# An antibody Fv against an Empedobacter sorting-domain protein

The surface covered by the antibody lay near the target's C-terminus, where strands bearing hydrophobic and small polar side chains ran into a positively charged tail. The target was a T9SS type B sorting domain-containing protein from Empedobacter, possibly a single domain of it. All structures and binding effects here were computed and would need confirming by experiment.

Target: MSKFLTAYPNAVIEIYDRFEKNVKTITQADQFIWDGRIRGKSVPTDNYWYVIKLNDEQTKSGSILIKIR

Starting Fv: VH: EVQLVESGGGLVRPGRSLRLSCTVSGFTFSFYAMSWVRQAPGKGLEWISFIGSEAYDYTKEYAASVKGRFTISRDDSKNIAYLQMNSLKTEDTAVYYCTRANLFLSGGRLGYLMDVWGQGTTVTVSS VL: DIQMTQSPSSLSASVGDRVTITCRTSQDISTSLAWYQQKPGKAPKLLIFDADELETGVPSRFSGSGSGTVFTLTISSLQPEDFAAYYCQQFRRFPWTFGQGTRLEIK

A model of the two together, with the target as the first chain:
């Protein structure tokens, strides 16, 4: 994931929970890395959705199950 | 309600072709990868093919037993995945299941889980 | 390719018994292992993913454990509806591979 995004330095990754609430936004400032924690707490094991805004015209979206061990 | 419905199975002679369809509903199809798994009569499960979601540019994988003969594809606008089966052999006789493959992240590793299965369609390849 | 070997290949047990099925892999797959249940004439159903995580709706009598190359599926108190075939599957790398299956019969 992160190597692909080096071609898109302005990319923004948004993670949404099952209630369609944005729970995390990840950018180049984060080096496109996220430890699965929000305010120090691991997110619940659940299905989430990602939206990757590569630039103003290109967006990739999908489902993701996340489990933090 | 999430559903996968396979169709297109039947009896064909060796060397012929057949196309299976998997019609999906109840979820956003373009968000998920898809896979095909088959089961020969009285035998276990064999994974045969995979196609990634739109986000993964529809990348494809095949088991060695079908590579070069089978082609997986999808049409997200129609909610259908396909398996084109060419040069069929008697050992291709099986029930063919389509599966939804959900992207899974654990411990920094990505993988896929076949979390929803269709009920299958039967393909018989016989002289 | 990663070979998967289940043991036993078949067994009979009584309602209420504890049953354990073992899956061994030819290579280290960390926790990238799933278990499926297949009842006669039906499609497989995902029971456990990532070695030990129960899929939604799966009864708590099912549990999984293991890491690396040895994994177990345990049914703590066998019920009549647990008569089925059980398959382990690795999703660590393509080609995905299944164990040969374990057929569980209820006495």
């Amino acid at each position: 994931m992160s190597k692909f995004l080096t071609a898109y330095p302005n990319a923004v990754i948004e993670i949404y929970d099952r209630f369609e609430k944005n729970v995390k936004t990840i950018t180049q400032a984060d080096q496109f890395i996220w430890d699965g924690r929000i305010r120090g707490k691991s997110v619940p094991t659940d299905n989430y959705w990602y939206v990757i805004k590569l630039n103003d015209e290109q967006t990739k979206s999908g489902s993701i199950l996340i489990k933090i061990r | 309600e999430v559903q996968l419905v396979e169709s297109g199975g039947g009896l064909v002679r060796p060397g012929r072709s057949l196309r299976l369809s998997c019609t999906v509903s109840g979820f956003t199809f373009s968000f998920y990868a898809m896979s095909w798994v088959r089961q020969a009569p009285g035998k276990g499960l064999e994974w045969i093919s995979f196609i990634g979601s739109e986000a993964y540019d529809y990348t494809k994988e095949y088991a060695a037993s079908v590579k070069g003969r089978f082609t997986i594809s999808r049409d997200d606008s129609k909610n259908i995945a396909y398996l084109q089966m060419n040069s069929l052999k008697t050992e291709d006789t099986a029930v063919y299941y389509c599966t939804r493959a959900n992207l899974f992240l654990s411990g920094g590793r990505l993988g896929y889980l076949m979390d929803v299965w269709g009920q299958g369609t039967t393909v018989t390849v016989s002289s | 390719d990663i070979q998967m070997t289940q043991s036993p290949s078949s067994l009979s047990a009584s309602v209420g018994d504890r049953v354990t099925i073992t899956c061994r892999t030819s290579q280290d797959i960390s926790t990238s292992l799933a278990w499926y249940q297949q009842k006669p004439g039906k499609a497989p159903k995902l029971l456990i993913f990532d070695a030990d995580e129960l899929e939604t709706g799966v009864p708590s009598r099912f549990s999984g454990s293991g890491s690396g190359t040895v994994f177990t599926l345990t049914i703590s108190s066998l019920q009549p509806e647990d008569f089925a075939a059980y398959y382990c599957q690795q999703f660590r790398r393509f080609p995905w591979t299944f164990g040969q299956g374990t057929r569980l019969e209820i006495k």

HC and LC mark the antibody's heavy and light chains, each numbered sequentially rather than by an antibody scheme. Each mutant was made from the running best and compared with it.

## HC tyrosine 32 to phenylalanine, HC phenylalanine 104 to tryptophan, LC threonine 31 to glutamate

The predicted effect was strongly negative. Originally, HC Tyr32 (CDR-H1) hydrogen-bonded to target Ser63, HC Phe104 (CDR-H3) lay against target Leu65 and Lys67, and LC Thr31 (CDR-L1) touched target Arg69. The mutant could not be placed reliably, so the lost hydroxyl and added bulk remained only possible causes.

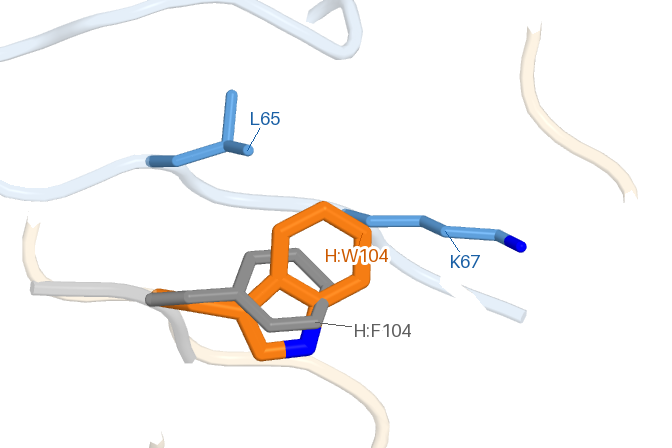
HC phenylalanine 104 to tryptophan beside target Leu65 and Lys67, with the old side chain gray, the new orange and the target blue. These views use one predicted model apiece and draw its polar contacts as dashes; the text follows the consensus of the predictions, so the two can differ.

## HC phenylalanine 31 to tryptophan, tyrosine 32 to arginine, aspartate 57 to tyrosine

These substitutions were expected to reduce affinity sharply. HC Phe31 had covered target Trp49, Ser61 and Gly62, while HC Asp57 (CDR-H2) formed a salt bridge with target Lys60. No dependable arrangement emerged; crowding within CDR-H1 was one possibility.

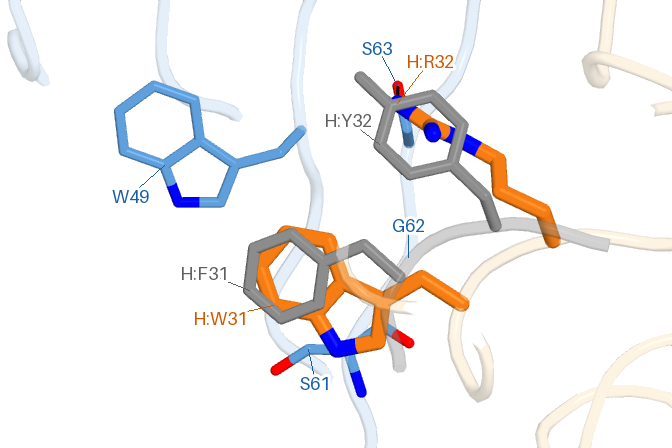
HC phenylalanine 31 to tryptophan and tyrosine 32 to arginine, with target Trp49 and Ser61 to Ser63.

## HC asparagine 102 to glutamine, serine 106 to threonine

Here the predicted effect was positive, and the mutant became the running best. In CDR-H3, HC Asn102 had hydrogen-bonded to target Asn47 and Ser63. The longer glutamine gave up Asn47 but bonded to both the side chain and backbone of Ser63, and touched target Leu65. HC Thr106 bonded to the target Lys67 backbone, where serine had made only glancing contact. Either could have helped.

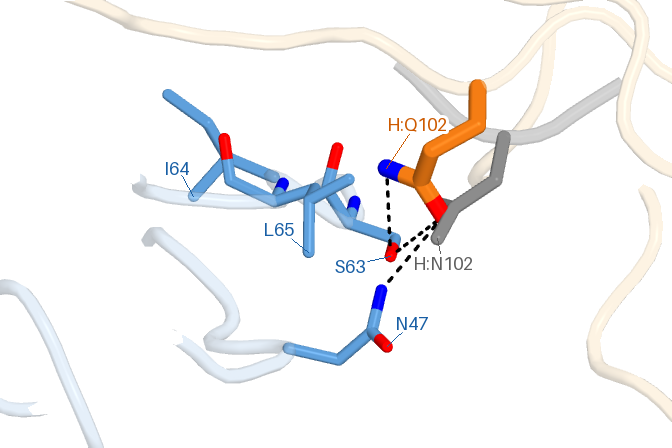
HC asparagine 102 to glutamine, with target Asn47, Ser63 and Leu65.

## HC phenylalanine 104 to leucine, glycine 107 to glutamine

This pair was expected to enhance affinity and was carried forward. HC Leu104 kept the hydrophobic contact with target Leu65 while releasing Lys67, perhaps a closer fit than the ring. HC Gln107 reached target Arg69, whereas glycine had scarcely met the tail. HC Glu54 also gained a backbone hydrogen bond with target Lys60.

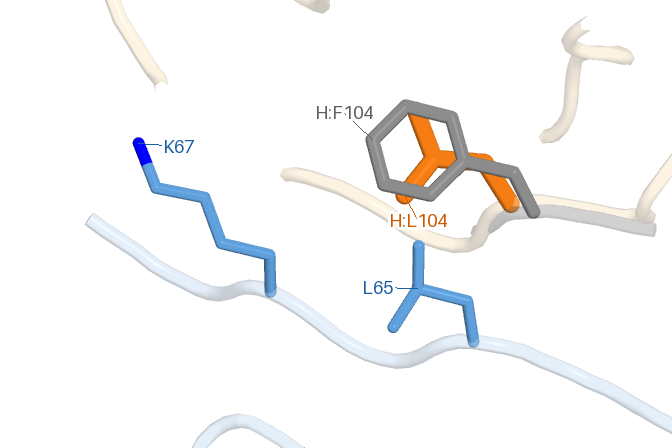
HC phenylalanine 104 to leucine, with target Leu65 and Lys67.

## HC aspartate 57 to threonine, leucine 105 to isoleucine

A large loss of affinity was predicted. HC Thr57 could not maintain the salt bridge to target Lys60. In CDR-H3, HC Ile105 kept leucine's backbone bonds to target Leu65 and Lys67, but of target Ile64 and Ile66 it reached only the first. Branching near the backbone may have shortened its reach. HC Arg109 also approached the like-charged target Arg69.

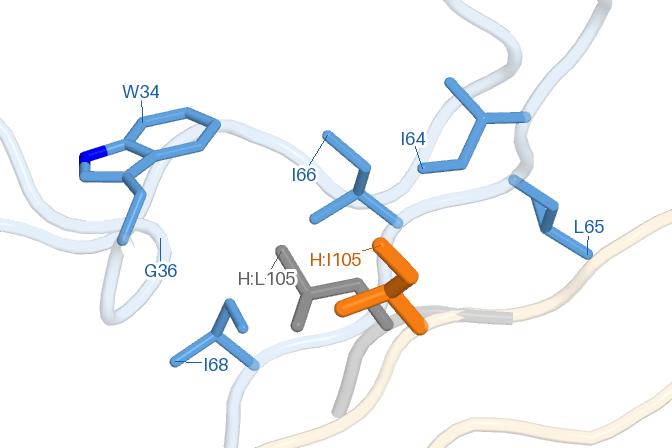
HC leucine 105 to isoleucine, with target Trp34, Ile64 and Ile66.

## HC serine 53 to asparagine, HC leucine 105 to valine, LC aspartate 52 to glutamine

The predicted effect was markedly negative. HC Asn53 (CDR-H2) gained a hydrogen bond to target Tyr50, but HC Val105, also β-branched, lost target Ile66. Neutral LC Gln52 (CDR-L2) forfeited aspartate's salt bridges to target Lys67 and Arg69, and HC Thr106 lost its hydrogen bond. These losses plausibly outweighed the gain.

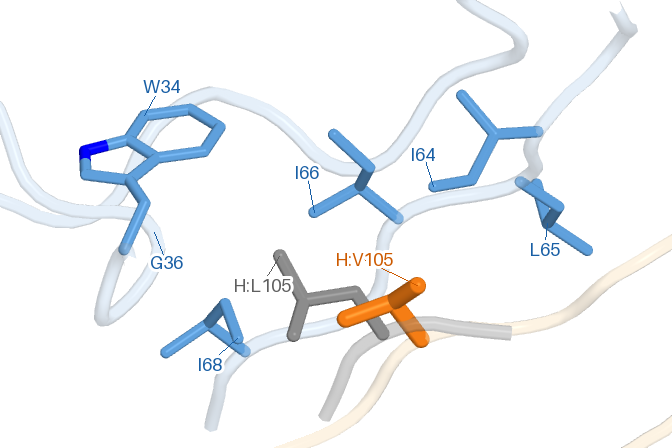
HC leucine 105 to valine, with target Trp34, Ile64 and Ile66.

## HC glutamine 102 to asparagine, threonine 106 to serine, glutamine 107 to glycine

Predicted affinity hardly moved, and the running best stood. HC Asn102 recovered its bond to target Asn47, while the other two reversions gave up contacts with target Lys67 and Arg69. Only HC Leu104 now distinguished this mutant from the start, suggesting that leucine could supply much of the improvement so far by itself.

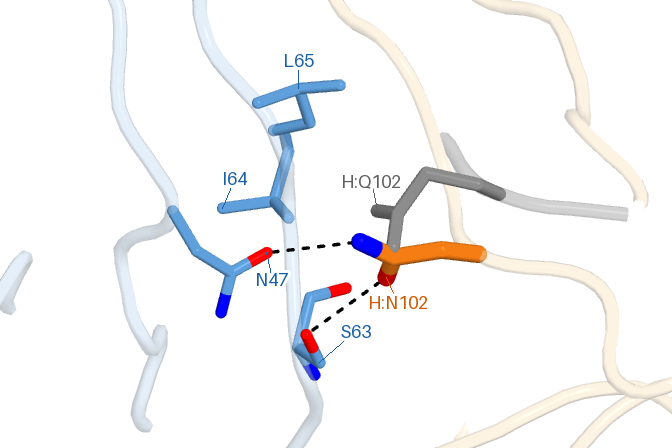
HC glutamine 102 to asparagine, with target Asn47, Ser63 and Leu65.

## HC tyrosine 32 to lysine, LC threonine 31 to asparagine

The pair was expected to reduce affinity greatly. HC Lys32 only grazed target Ser63, and neighbouring HC Phe31 lost its backbone bond to that residue. LC Asn31 let go of target Arg69. A flexible lysine may have supported CDR-H1 less well than a ring.

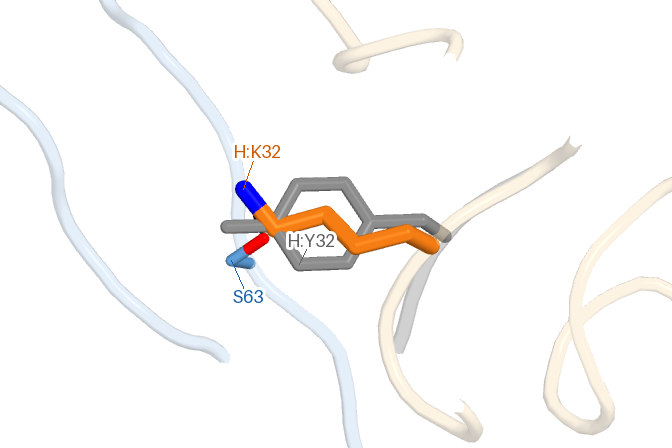
HC tyrosine 32 to lysine, with target Ser63.

## HC serine 30 to glycine, phenylalanine 31 to leucine, leucine 105 to tryptophan

The predicted effect was neutral, and nothing was retained. HC Trp105 spread beyond target Ile64 and Ile66 onto Trp34, Asp35, Gly36 and Ile68. In CDR-H1, HC Gly30 lost a marginal contact and HC Leu31 lacked the backbone bond to target Ser63. Gains and losses may have cancelled.

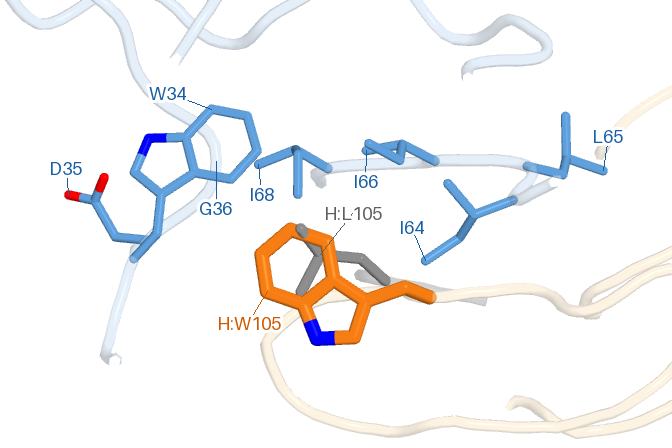
HC leucine 105 to tryptophan, with target Trp34 to Gly36, Ile64, Ile66 and Ile68.

## HC leucine 104 to glutamine, HC leucine 105 to arginine, LC aspartate 50 to asparagine

Predicted affinity fell steeply, and the model settled on no trustworthy complex. Polar side chains replaced the leucines covering target Ile64, Leu65 and Ile66, while CDR-L2 lost the acid paired with target Arg69. Both hydrophobic and charge complementarity probably suffered.

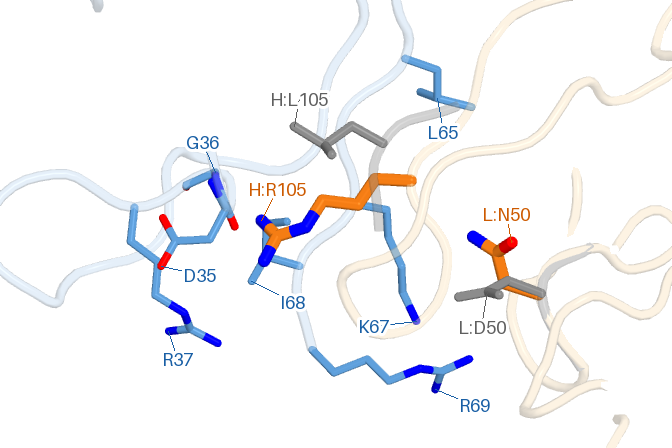
HC leucine 105 to arginine and LC aspartate 50 to asparagine, overlaid on the earlier pose near target Arg37, Lys67 and Arg69.

## HC tyrosine 32 to histidine, aspartate 57 to tyrosine

Little change in affinity was expected, and the running best remained. HC His32 still rested on target Ser63 without hydrogen-bonding to it, and HC Tyr57 traded the Lys60 salt bridge for contact with target Phe4. Neither polar interaction appeared indispensable, which cast more suspicion on HC Ile105 in the earlier mutant.

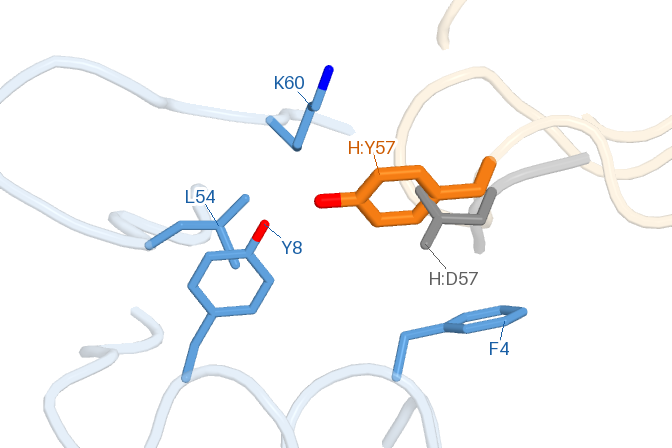
HC aspartate 57 to tyrosine, with target Phe4 and Lys60.

## HC alanine 55 to glutamate, LC aspartate 52 to tryptophan

For this mutant the predicted effect was severely negative, with no credible binding geometry. HC Ala55 (CDR-H2) had sat against target Tyr50, where a long, charged side chain might not fit. Tryptophan at LC 52 removed an acidic partner of target Lys67 and Arg69.

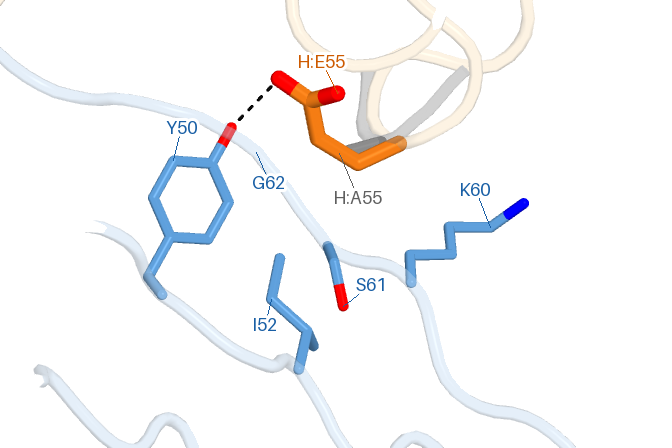
HC alanine 55 to glutamate, with target Tyr50, Ile52 and Lys60.

## HC serine 30 to threonine, phenylalanine 31 to leucine, leucine 104 to tyrosine

The combination was expected to reduce affinity substantially. Yet HC Thr30 stayed peripheral, HC Leu31 kept the backbone bond to target Ser63, and HC Tyr104 still met target Leu65. LC contacts with target Arg69 rearranged. The contacts did not clearly explain so large a loss.

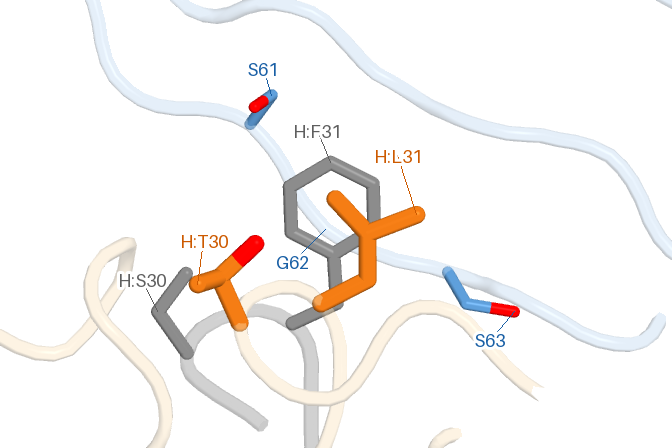
HC phenylalanine 31 to leucine and serine 30 to threonine, with target Ser61 to Ser63.

## HC serine 53 to asparagine, HC tyrosine 56 to aspartate, LC glutamate 55 to glutamine

The predicted effect was positive, giving a new running best. HC Asn53 again hydrogen-bonded to target Tyr50, which serine had only brushed. HC Asp56, like the tyrosine, stayed marginal, and LC 55 (CDR-L2) made no lasting contact in either form. HC Asp57 shifted from target Lys60 to Phe4. The new bond was a plausible, though unisolated, source of the gain.

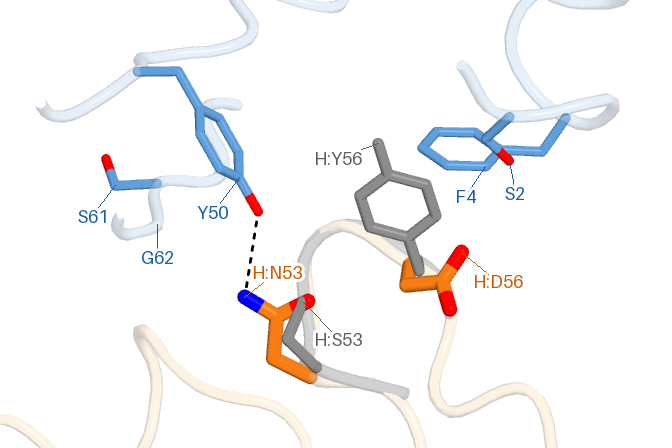
HC serine 53 to asparagine and tyrosine 56 to aspartate, with target Phe4 and Tyr50.

## HC glutamine 107 to aspartate, HC arginine 109 to tyrosine, LC serine 30 to aspartate

These substitutions were expected to enhance affinity, and all were kept. HC Gln107 had by now only skimmed the target. Aspartate formed a salt bridge with target Arg37, lay against Ile68 and Arg69, and hydrogen-bonded to the Arg69 backbone. HC Tyr109 (CDR-H3) and LC Asp30 (CDR-L1), like their predecessors, made no stable contact, but the more negative charge may have suited this basic surface.

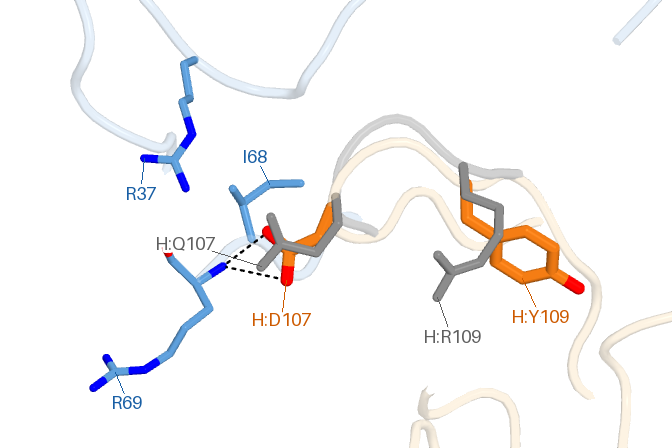
HC glutamine 107 to aspartate and arginine 109 to tyrosine, with target Arg37, Ile68 and Arg69.

## The resulting design

That mutant was the best overall, with a confidently modelled interface and a predicted affinity far above the start. It carried HC Asn53, Asp56, Gln102, Leu104, Thr106, Asp107 and Tyr109, with LC Asp30 and Gln55.

Final Fv: VH: EVQLVESGGGLVRPGRSLRLSCTVSGFTFSFYAMSWVRQAPGKGLEWISFIGNEADDYTKEYAASVKGRFTISRDDSKNIAYLQMNSLKTEDTAVYYCTRAQLLLTDGYLGYLMDVWGQGTTVTVSS VL: DIQMTQSPSSLSASVGDRVTITCRTSQDIDTSLAWYQQKPGKAPKLLIFDADELQTGVPSRFSGSGSGTVFTLTISSLQPEDFAAYYCQQFRRFPWTFGQGTRLEIK

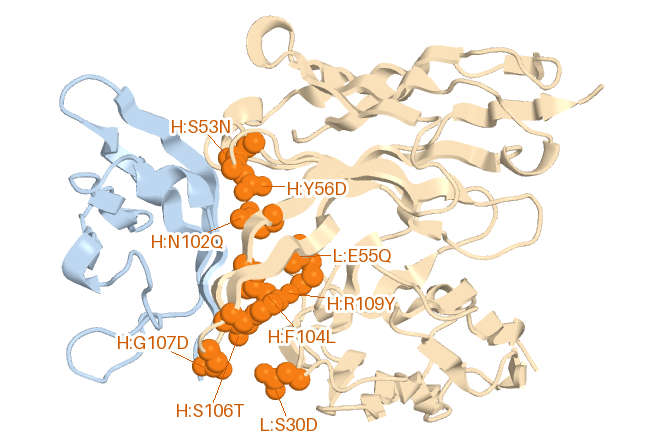
The final complex, with the target pale blue, the binder pale orange and substituted side chains as orange spheres.

## What the target wanted

The predictions favored an interface built along target Ser63 to Lys67, held by backbone hydrogen bonds from HC 31, 103 and 105. The hydrophobic middle suited leucines at HC 103 to 105, with tryptophan apparently tolerated at 105. Target Ser63 suited a tyrosine or histidine ring at HC 32 and an amide at HC 102, while target Tyr50 suited a small HC 55 and a hydrogen-bonding HC 53. The basic patch of target Arg37, Lys67 and Arg69 was best met by acids at HC 107 and LC 50, 52 and 53.

The predictions argued against β-branched or charged residues at HC 105, tryptophan or polar residues at HC 104, lysine or arginine at HC 32, and removing the LC acids facing the tail. Each was tested only alongside other substitutions, so these cautions remained inferences.